Substitutions in an antibody Fv against the Stormageddonvirus head-to-tail stopper

The target was the head-to-tail stopper from Stormageddonvirus, or possibly one domain of it: MYIRSCKGHRPPSLTEEIPMNDMMHRPEVSFPLRAIGKGEYEGTKVINGTKVVMNADKSMWAENTWSLHVWTVKADEDGYERYTLIHKSTEWSLKDCRMQAKMIATYEI

The starting Fv, numbered sequentially along each chain, was: VH: EVQLVESGGGLVQPGGSLRLSCAASGYTPGGPIFHWVRQAPGKGLEWVGYNRYRSGSTNYNEKFKGRFTISSDKSKNTAYLQMNSLRAEDTAVYYCSRSVSFTELDYWGQGTLVTVSS VL: DIQMTQSPSSLSASVGDRVTITCRASQAIKNFLAWYQQKPGKAPKLLIYSASTLATGVPSRFSGSGSGTDFTLTISSLQPEDFATYYCQEVQTIPYTFGQGTKVEIK

The predicted pose of the binder on its target:
Amino acid sequence: MYIRSCKGHRPPSLTEEIPMNDMMHRPEVSFPLRAIGKGEYEGTKVINGTKVVMNADKSMWAENTWSLHVWTVKADEDGYERYTLIHKSTEWSLKDCRMQAKMIATYEI
Amino acid sequence: EVQLVESGGGLVQPGGSLRLSCAASGYTPGGPIFHWVRQAPGKGLEWVGYNRYRSGSTNYNEKFKGRFTISSDKSKNTAYLQMNSLRAEDTAVYYCSRSVSFTELDYWGQGTLVTVSS
Amino acid sequence: DIQMTQSPSSLSASVGDRVTITCRASQAIKNFLAWYQQKPGKAPKLLIYSASTLATGVPSRFSGSGSGTDFTLTISSLQPEDFATYYCQEVQTIPYTFGQGTKVEIK
């Protein structure tokens, strides 16, 4: 981090401070979404001990419209998986679904 | 326009098996998600499960664990509900419903009646 | 499983009446709730999803509100074709649970 100074040199010790934007961010968590059919994308990943499933699906009715669904998944004693919806949104594109998936994986799980 | 036609209902004895079909017609990019919902005579609606047509991914109401299996045939645009070890309380009209996303049941068939009695 | 409790179980009303049906979830479900209309001998029809969004082709006299645990379906001026049974459904956690239904009858 630099301090503007008429005296020339940066103070060497100030770089140990965490930049403001790092205090507002966690390390990024990637969440790849892979094709499982035409216009259907899915990813599955364990994040902080929680199984997460995300789906990005292209609308059959509206141009430039995708839906993103995010579930957390918890198995019971018998192995039955219970899906809980934690996010549902409409996005312009698959690219936007991918960006949103990363944001949710990073900040909301 | 999406149209859904259920078939395969009928009378069956307790312990018996029956396979229901849900044939879909109409254009659907990316493929449909099929839900099964049942309604006992004079009663409310009960969600059975769904199948993502293209991936084959399924989820079930735990109540039917081990007895009911949902599947699909990509070449026929048809979903199936295989019901085994049937009981009297499984008597109901069985609907298929179709959604582009997982949760909105916006297209429904007219249902097929399953009667389980000795 | 999430329990969905509708109130009332039935009601009688006249054409032109304002009708209010409530649905309570046993745990918070955000806005992940749908409303359906079902007439005798017919399949259900989607009215409202995401608690308050009207489905395509649904008349504007229908409205939905609420979030969390308490949800309301309102028919602002009841029409003859609105006499039916109405169901809510939570769509957050499988199994996707329906309310027990509310029958709206002619007074």

All structures and binding outcomes described here were computed, not measured.

Trial 1 combined heavy-chain S55F with light-chain F32I. The serine had rested against target I36, and the phenylalanine against target L85 and I86. Predicted affinity fell sharply. No reliable pose emerged, so crowding near I36 and loss of the aromatic ring both remained possible causes.

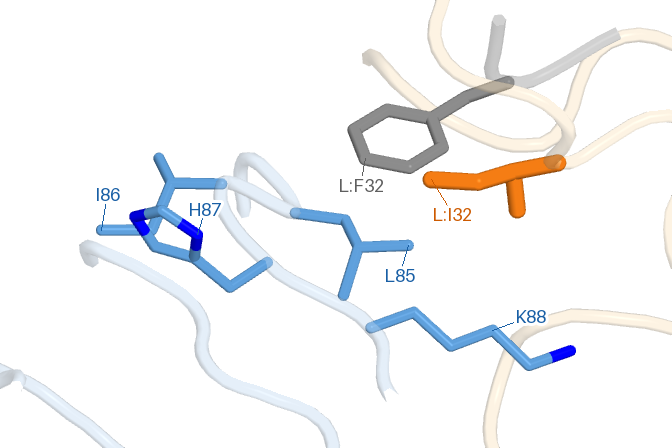
Light-chain F32I near target L85, I86, H87 and K88, with the old side chain gray, the new one orange and target residues blue. These views use one predicted model apiece and draw its polar contacts as dashes; only those that persist from model to model count as bonds in the text.

Trial 2 paired heavy-chain R54A, which removed an arginine lying against target E40, with light-chain F32W, beside target L85 and I86. Predicted affinity held about level, and neither was kept. The alanine met target I36, while the tryptophan extended its contacts to target H87 and K88, suggesting room for a larger ring.

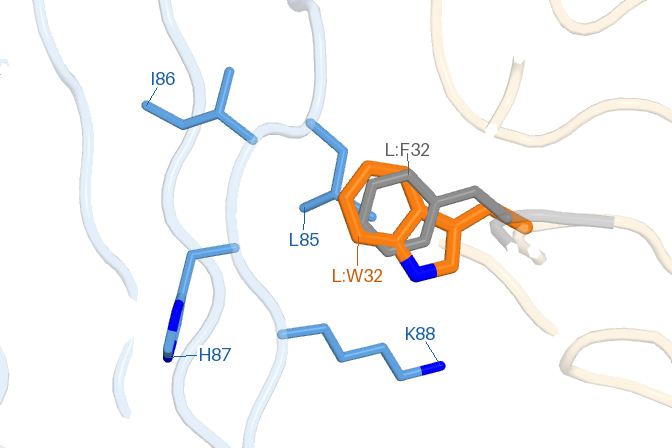
Light-chain F32W beside target L85, I86, H87 and K88.

Trial 3 made heavy-chain P29L+R52E+E104D. P29 had grazed target M60, R52 had formed salt bridges with target E40 and D57, and E104 had paired with target K88. The set was computed to be strongly unfavorable. The binder could not be placed with confidence, plausibly because E52 brought a negative charge toward two acids.

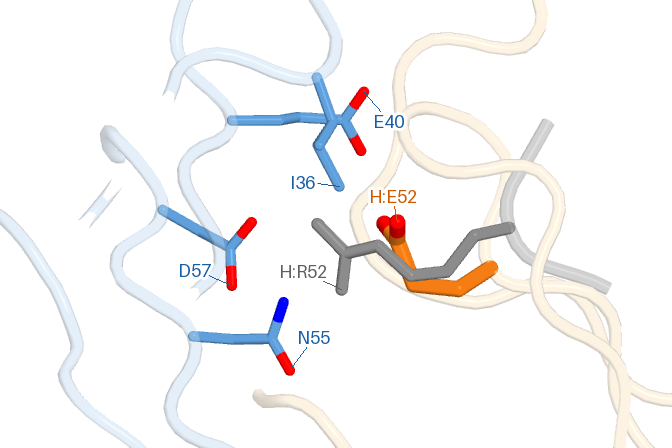
Heavy-chain R52E, overlaid on the earlier pose, with target I36, E40, N55 and D57.

Trial 4 tested heavy-chain R52Y+S55R, replacing the partner of target E40 and D57 and the serine beside target I36. It was roughly equal to the starting design by the score and was not adopted. Y52 made little contact, but R55 formed a salt bridge with target E42 and hydrogen bonds with target N55 and Y83, while heavy-chain R54 paired with target E40. These arginines may have compensated for the one removed.

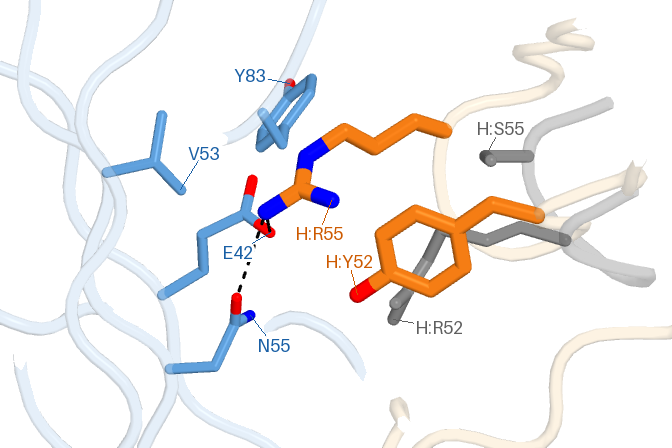
Heavy-chain R52Y+S55R near target E42, V53, N55 and Y83, with the old binder overlaid on the new pose.

Trial 5 joined heavy-chain Y107I to light-chain S50I+I94V. Y107 had lain against target W61, S50 had brushed target K88, and I94 had made backbone hydrogen bonds with target R82 and Y83. Predicted affinity fell steeply. The pose was uncertain, though losing the aromatic partner of W61 could have contributed.

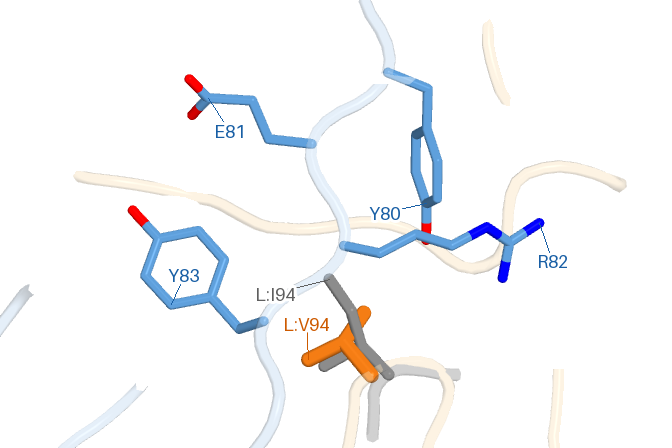
Light-chain I94V, superimposed on the earlier pose, beside target Y80, E81, R82 and Y83.

Trial 6 combined heavy-chain V100L, next to target M60 and W61, with light-chain Q92R+I94T, whose original residues had hydrogen-bonded to the backbone of target L85 and Y83, respectively. The variant was inferior by the score. No dependable pose was found, but the light-chain changes may have disturbed that backbone pairing.

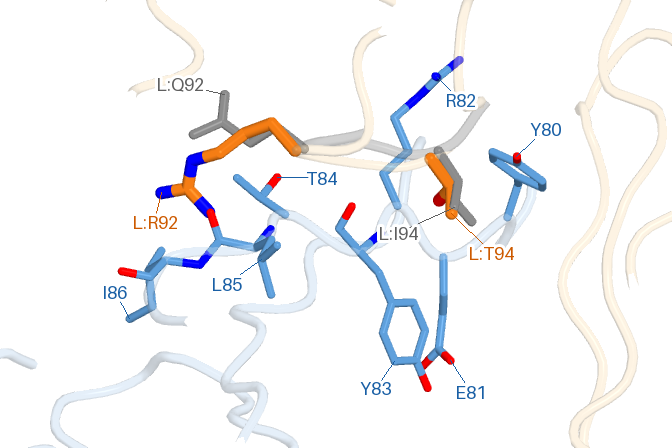
Light-chain Q92R+I94T, placed on the earlier pose, along target Y80 to I86.

Trial 7 paired heavy-chain F102Y with light-chain F32R. The first ring had contacted target N55, H69 and W71, and the second target L85 and I86. The pair was computed to be highly unfavorable. The model settled on no pose, perhaps because the added hydroxyl fitted poorly or the arginine sat too near target K88.

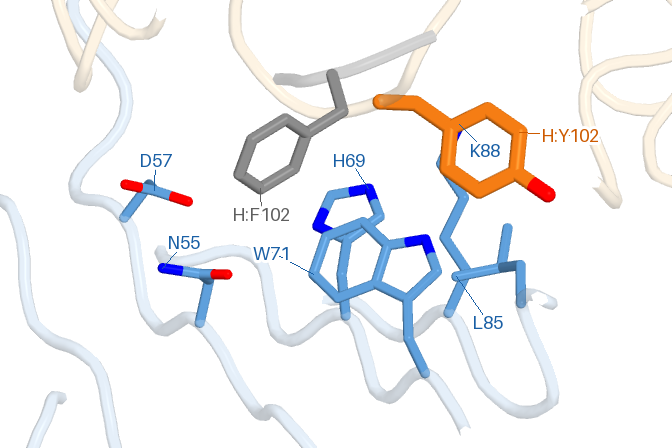
Heavy-chain F102Y, overlaid on the earlier pose, with target N55, D57, H69, W71, L85 and K88.

Trial 8 made heavy-chain S55L+V100I and light-chain I94R, at positions touching target I36, target M60 and W61, and target R82 and Y83, respectively. Predicted affinity fell by a wide margin. There was no trustworthy pose to explain this, although R94 would have put like charge near target R82.

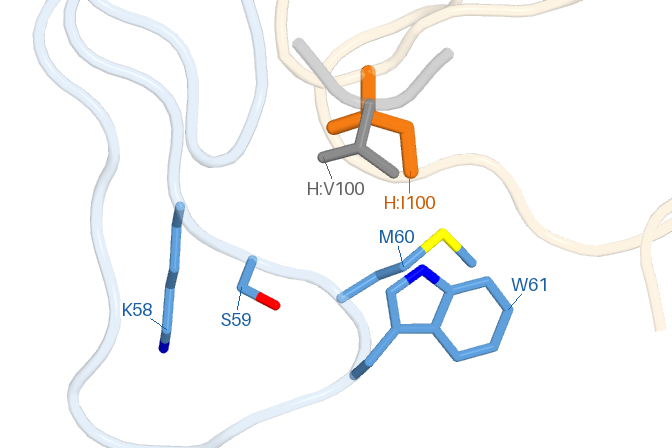
Heavy-chain V100I beside target K58, S59, M60 and W61.

Trial 9 tested heavy-chain V100Q alone, changing the valine against target M60 and W61. Predicted affinity rose, and this variant became the current lead. The glutamine kept contact with W61 and added a hydrogen bond to it. The site appeared to reward a polar tip, which the leucine and isoleucine tried earlier lacked.

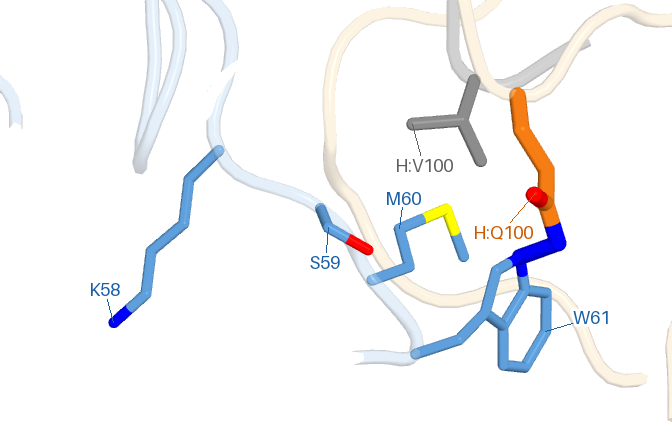
Heavy-chain V100Q beside target K58, S59, M60 and W61.

Trial 10 added heavy-chain P29T and light-chain S50W+Q92L to the current lead. P29 and S50 had only skimmed target K38 and K88, respectively, while Q92 had touched target T84 and bonded to the backbone of target L85. The variant was far inferior by the score. Its placement was unresolved, and crowding of K88 by the tryptophan was one possible cause.

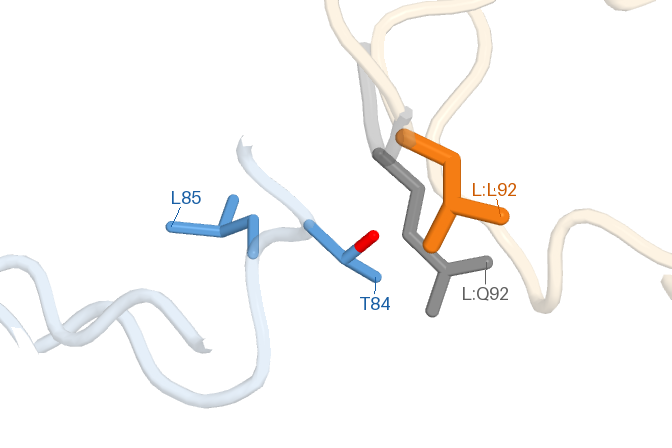
Light-chain Q92L next to target T84 and L85.

Trial 11 combined heavy-chain R52L with light-chain I94W. In the current lead, R52 had paired with target E42, and I94 had lain against target Y83 and bonded to its backbone. Predicted affinity fell. The pose shifted, L52 had no stable contact, and W94 still touched Y83 but lost that backbone bond. Either lost interaction could have mattered.

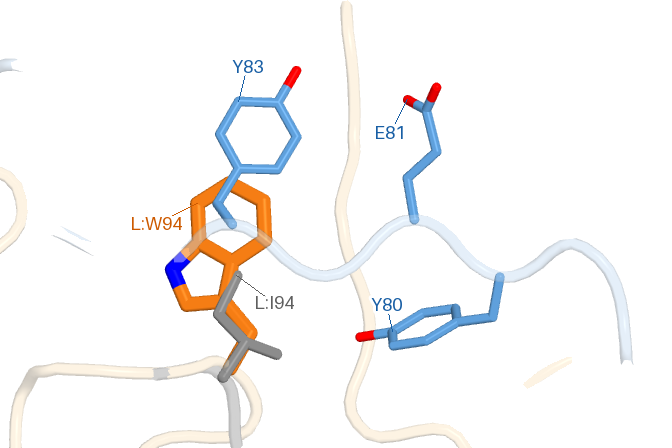
Light-chain I94W near target Y80, E81 and Y83.

Trial 12 made heavy-chain P29R and light-chain V91E+Q92G. P29 and V91 had marginal contacts with target K38 and L85, respectively, and Q92 had touched target T84 and paired with the L85 backbone. The set was computed to be favorable, and all three entered the current lead. R29 reached target M60, E91 formed a salt bridge with target K88, and G92 kept the backbone bond without a side chain. Light-chain S50 also bonded to K88. Fuller engagement of that lysine probably helped, though no substitution was isolated.

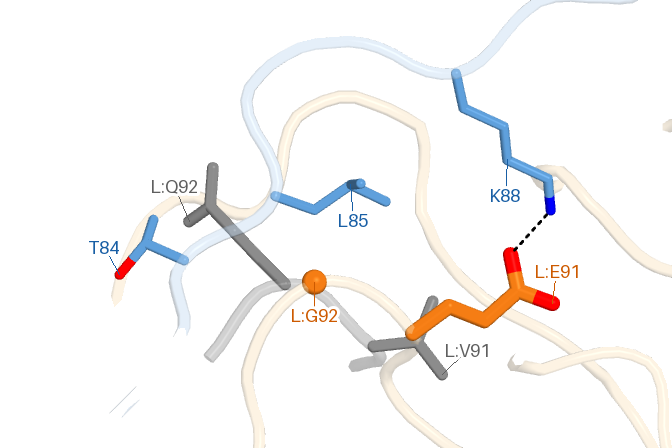
Light-chain V91E+Q92G with target T84, L85 and K88.

Trial 13 tested heavy-chain P32Y+F102L. The proline had lightly touched target E40, and the phenylalanine had sat against target N55, H69 and W71. The variant was superior by the score and became the current lead. Y32 packed against target M60, L102 retained all three neighbors, and heavy-chain T103 gained a hydrogen bond to target H69. Better cover of the methionine or an easier fit for the smaller leucine might explain the gain.

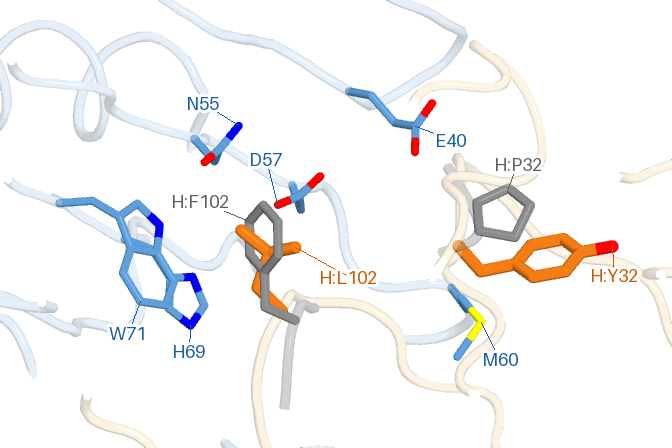
Heavy-chain P32Y+F102L among target E40, N55, D57, M60, H69 and W71.

Trial 14 paired heavy-chain R29Q with light-chain F32E. R29 had held target M60 through packing and a backbone bond, and F32 had spanned target L85 to K88. The pair was computed to be unfavorable. Q29 scarcely reached M60, and heavy-chain T28 and R98 lost it too. E32 formed a salt bridge with K88 but gave up target I86 and H87. The new charge pair apparently could not offset the lost packing.

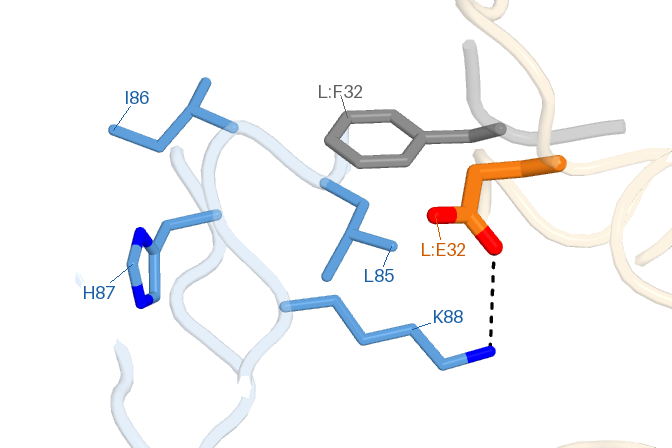
Light-chain F32E beside target L85, I86, H87 and K88.

Trial 15 made heavy-chain Y27M+S99F. Y27 had been at the fringe of target M60 and W61, and S99 had no consistent target contact. Predicted affinity fell. Neither new residue engaged the target, while heavy-chain T28 lost target M60 and heavy-chain Q100 lost a hydrogen bond to target S59. The effect was probably indirect, through loop shape.

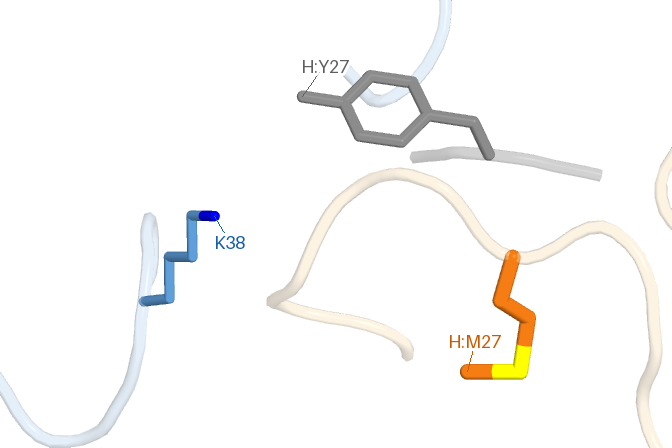
Heavy-chain Y27M with target K38.

Trial 16 combined heavy-chain G30Y, where the glycine had grazed target K38 and S59, with light-chain T53K, at a position without lasting target contact. Predicted affinity rose, and both were kept. Y30 packed against target K38, K58 and M60, whose long side chains suit an aromatic ring. K53 still made no steady contact, so the tyrosine was the likelier contributor, although it was not tested alone.

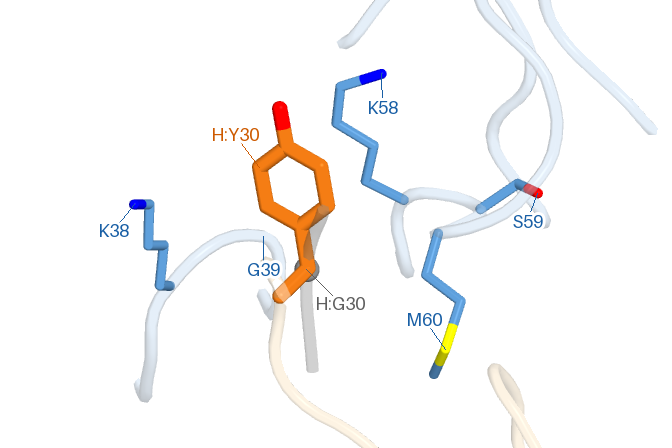
Heavy-chain G30Y among target K38, G39, K58, S59 and M60.

The trial 16 design was the best overall, far superior to the start by the score and with a confidently predicted interface. It carried heavy-chain P29R+G30Y+P32Y+V100Q+F102L and light-chain T53K+V91E+Q92G: VH: EVQLVESGGGLVQPGGSLRLSCAASGYTRYGYIFHWVRQAPGKGLEWVGYNRYRSGSTNYNEKFKGRFTISSDKSKNTAYLQMNSLRAEDTAVYYCSRSQSLTELDYWGQGTLVTVSS VL: DIQMTQSPSSLSASVGDRVTITCRASQAIKNFLAWYQQKPGKAPKLLIYSASKLATGVPSRFSGSGSGTDFTLTISSLQPEDFATYYCQEEGTIPYTFGQGTKVEIK

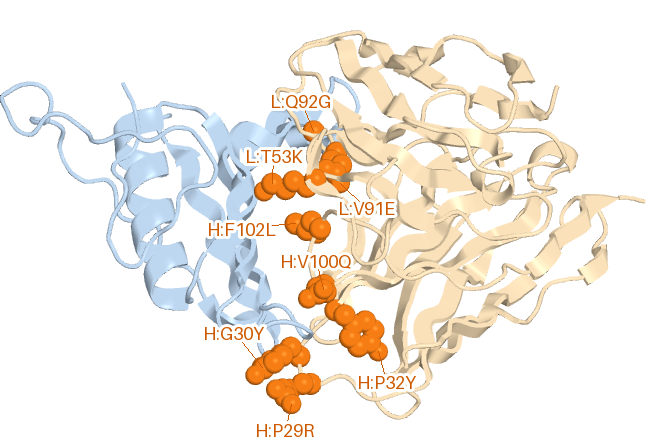
The whole final complex, with the target pale blue, the binder pale orange and side chains that differ from the start as orange spheres.

Overall, the predictions favored covering the target's S59 to W61 loop with heavy-chain tyrosines at 30, 32 and 107 and a hydrogen-bonding glutamine at 100, the only substitution tested alone. They favored a heavy-chain arginine, at 52 or nearby, facing target E40, E42 and D57, and a nonpolar heavy-chain 102 against target W71. Target K88 was best served by heavy-chain E104 and light-chain E91 and S50. Along target Y83 to K88, the predictions favored an aromatic light-chain 32 and intact backbone pairing from light-chain G92 and I94.

The changes to avoid were less certain, since each came with other substitutions. They were an acid or leucine at heavy-chain 52, large hydrophobic residues at heavy-chain 55 or light-chain 50, a nonaromatic light-chain 32, any of the tested replacements for light-chain I94, and changes that loosened the heavy-chain loops around target M60.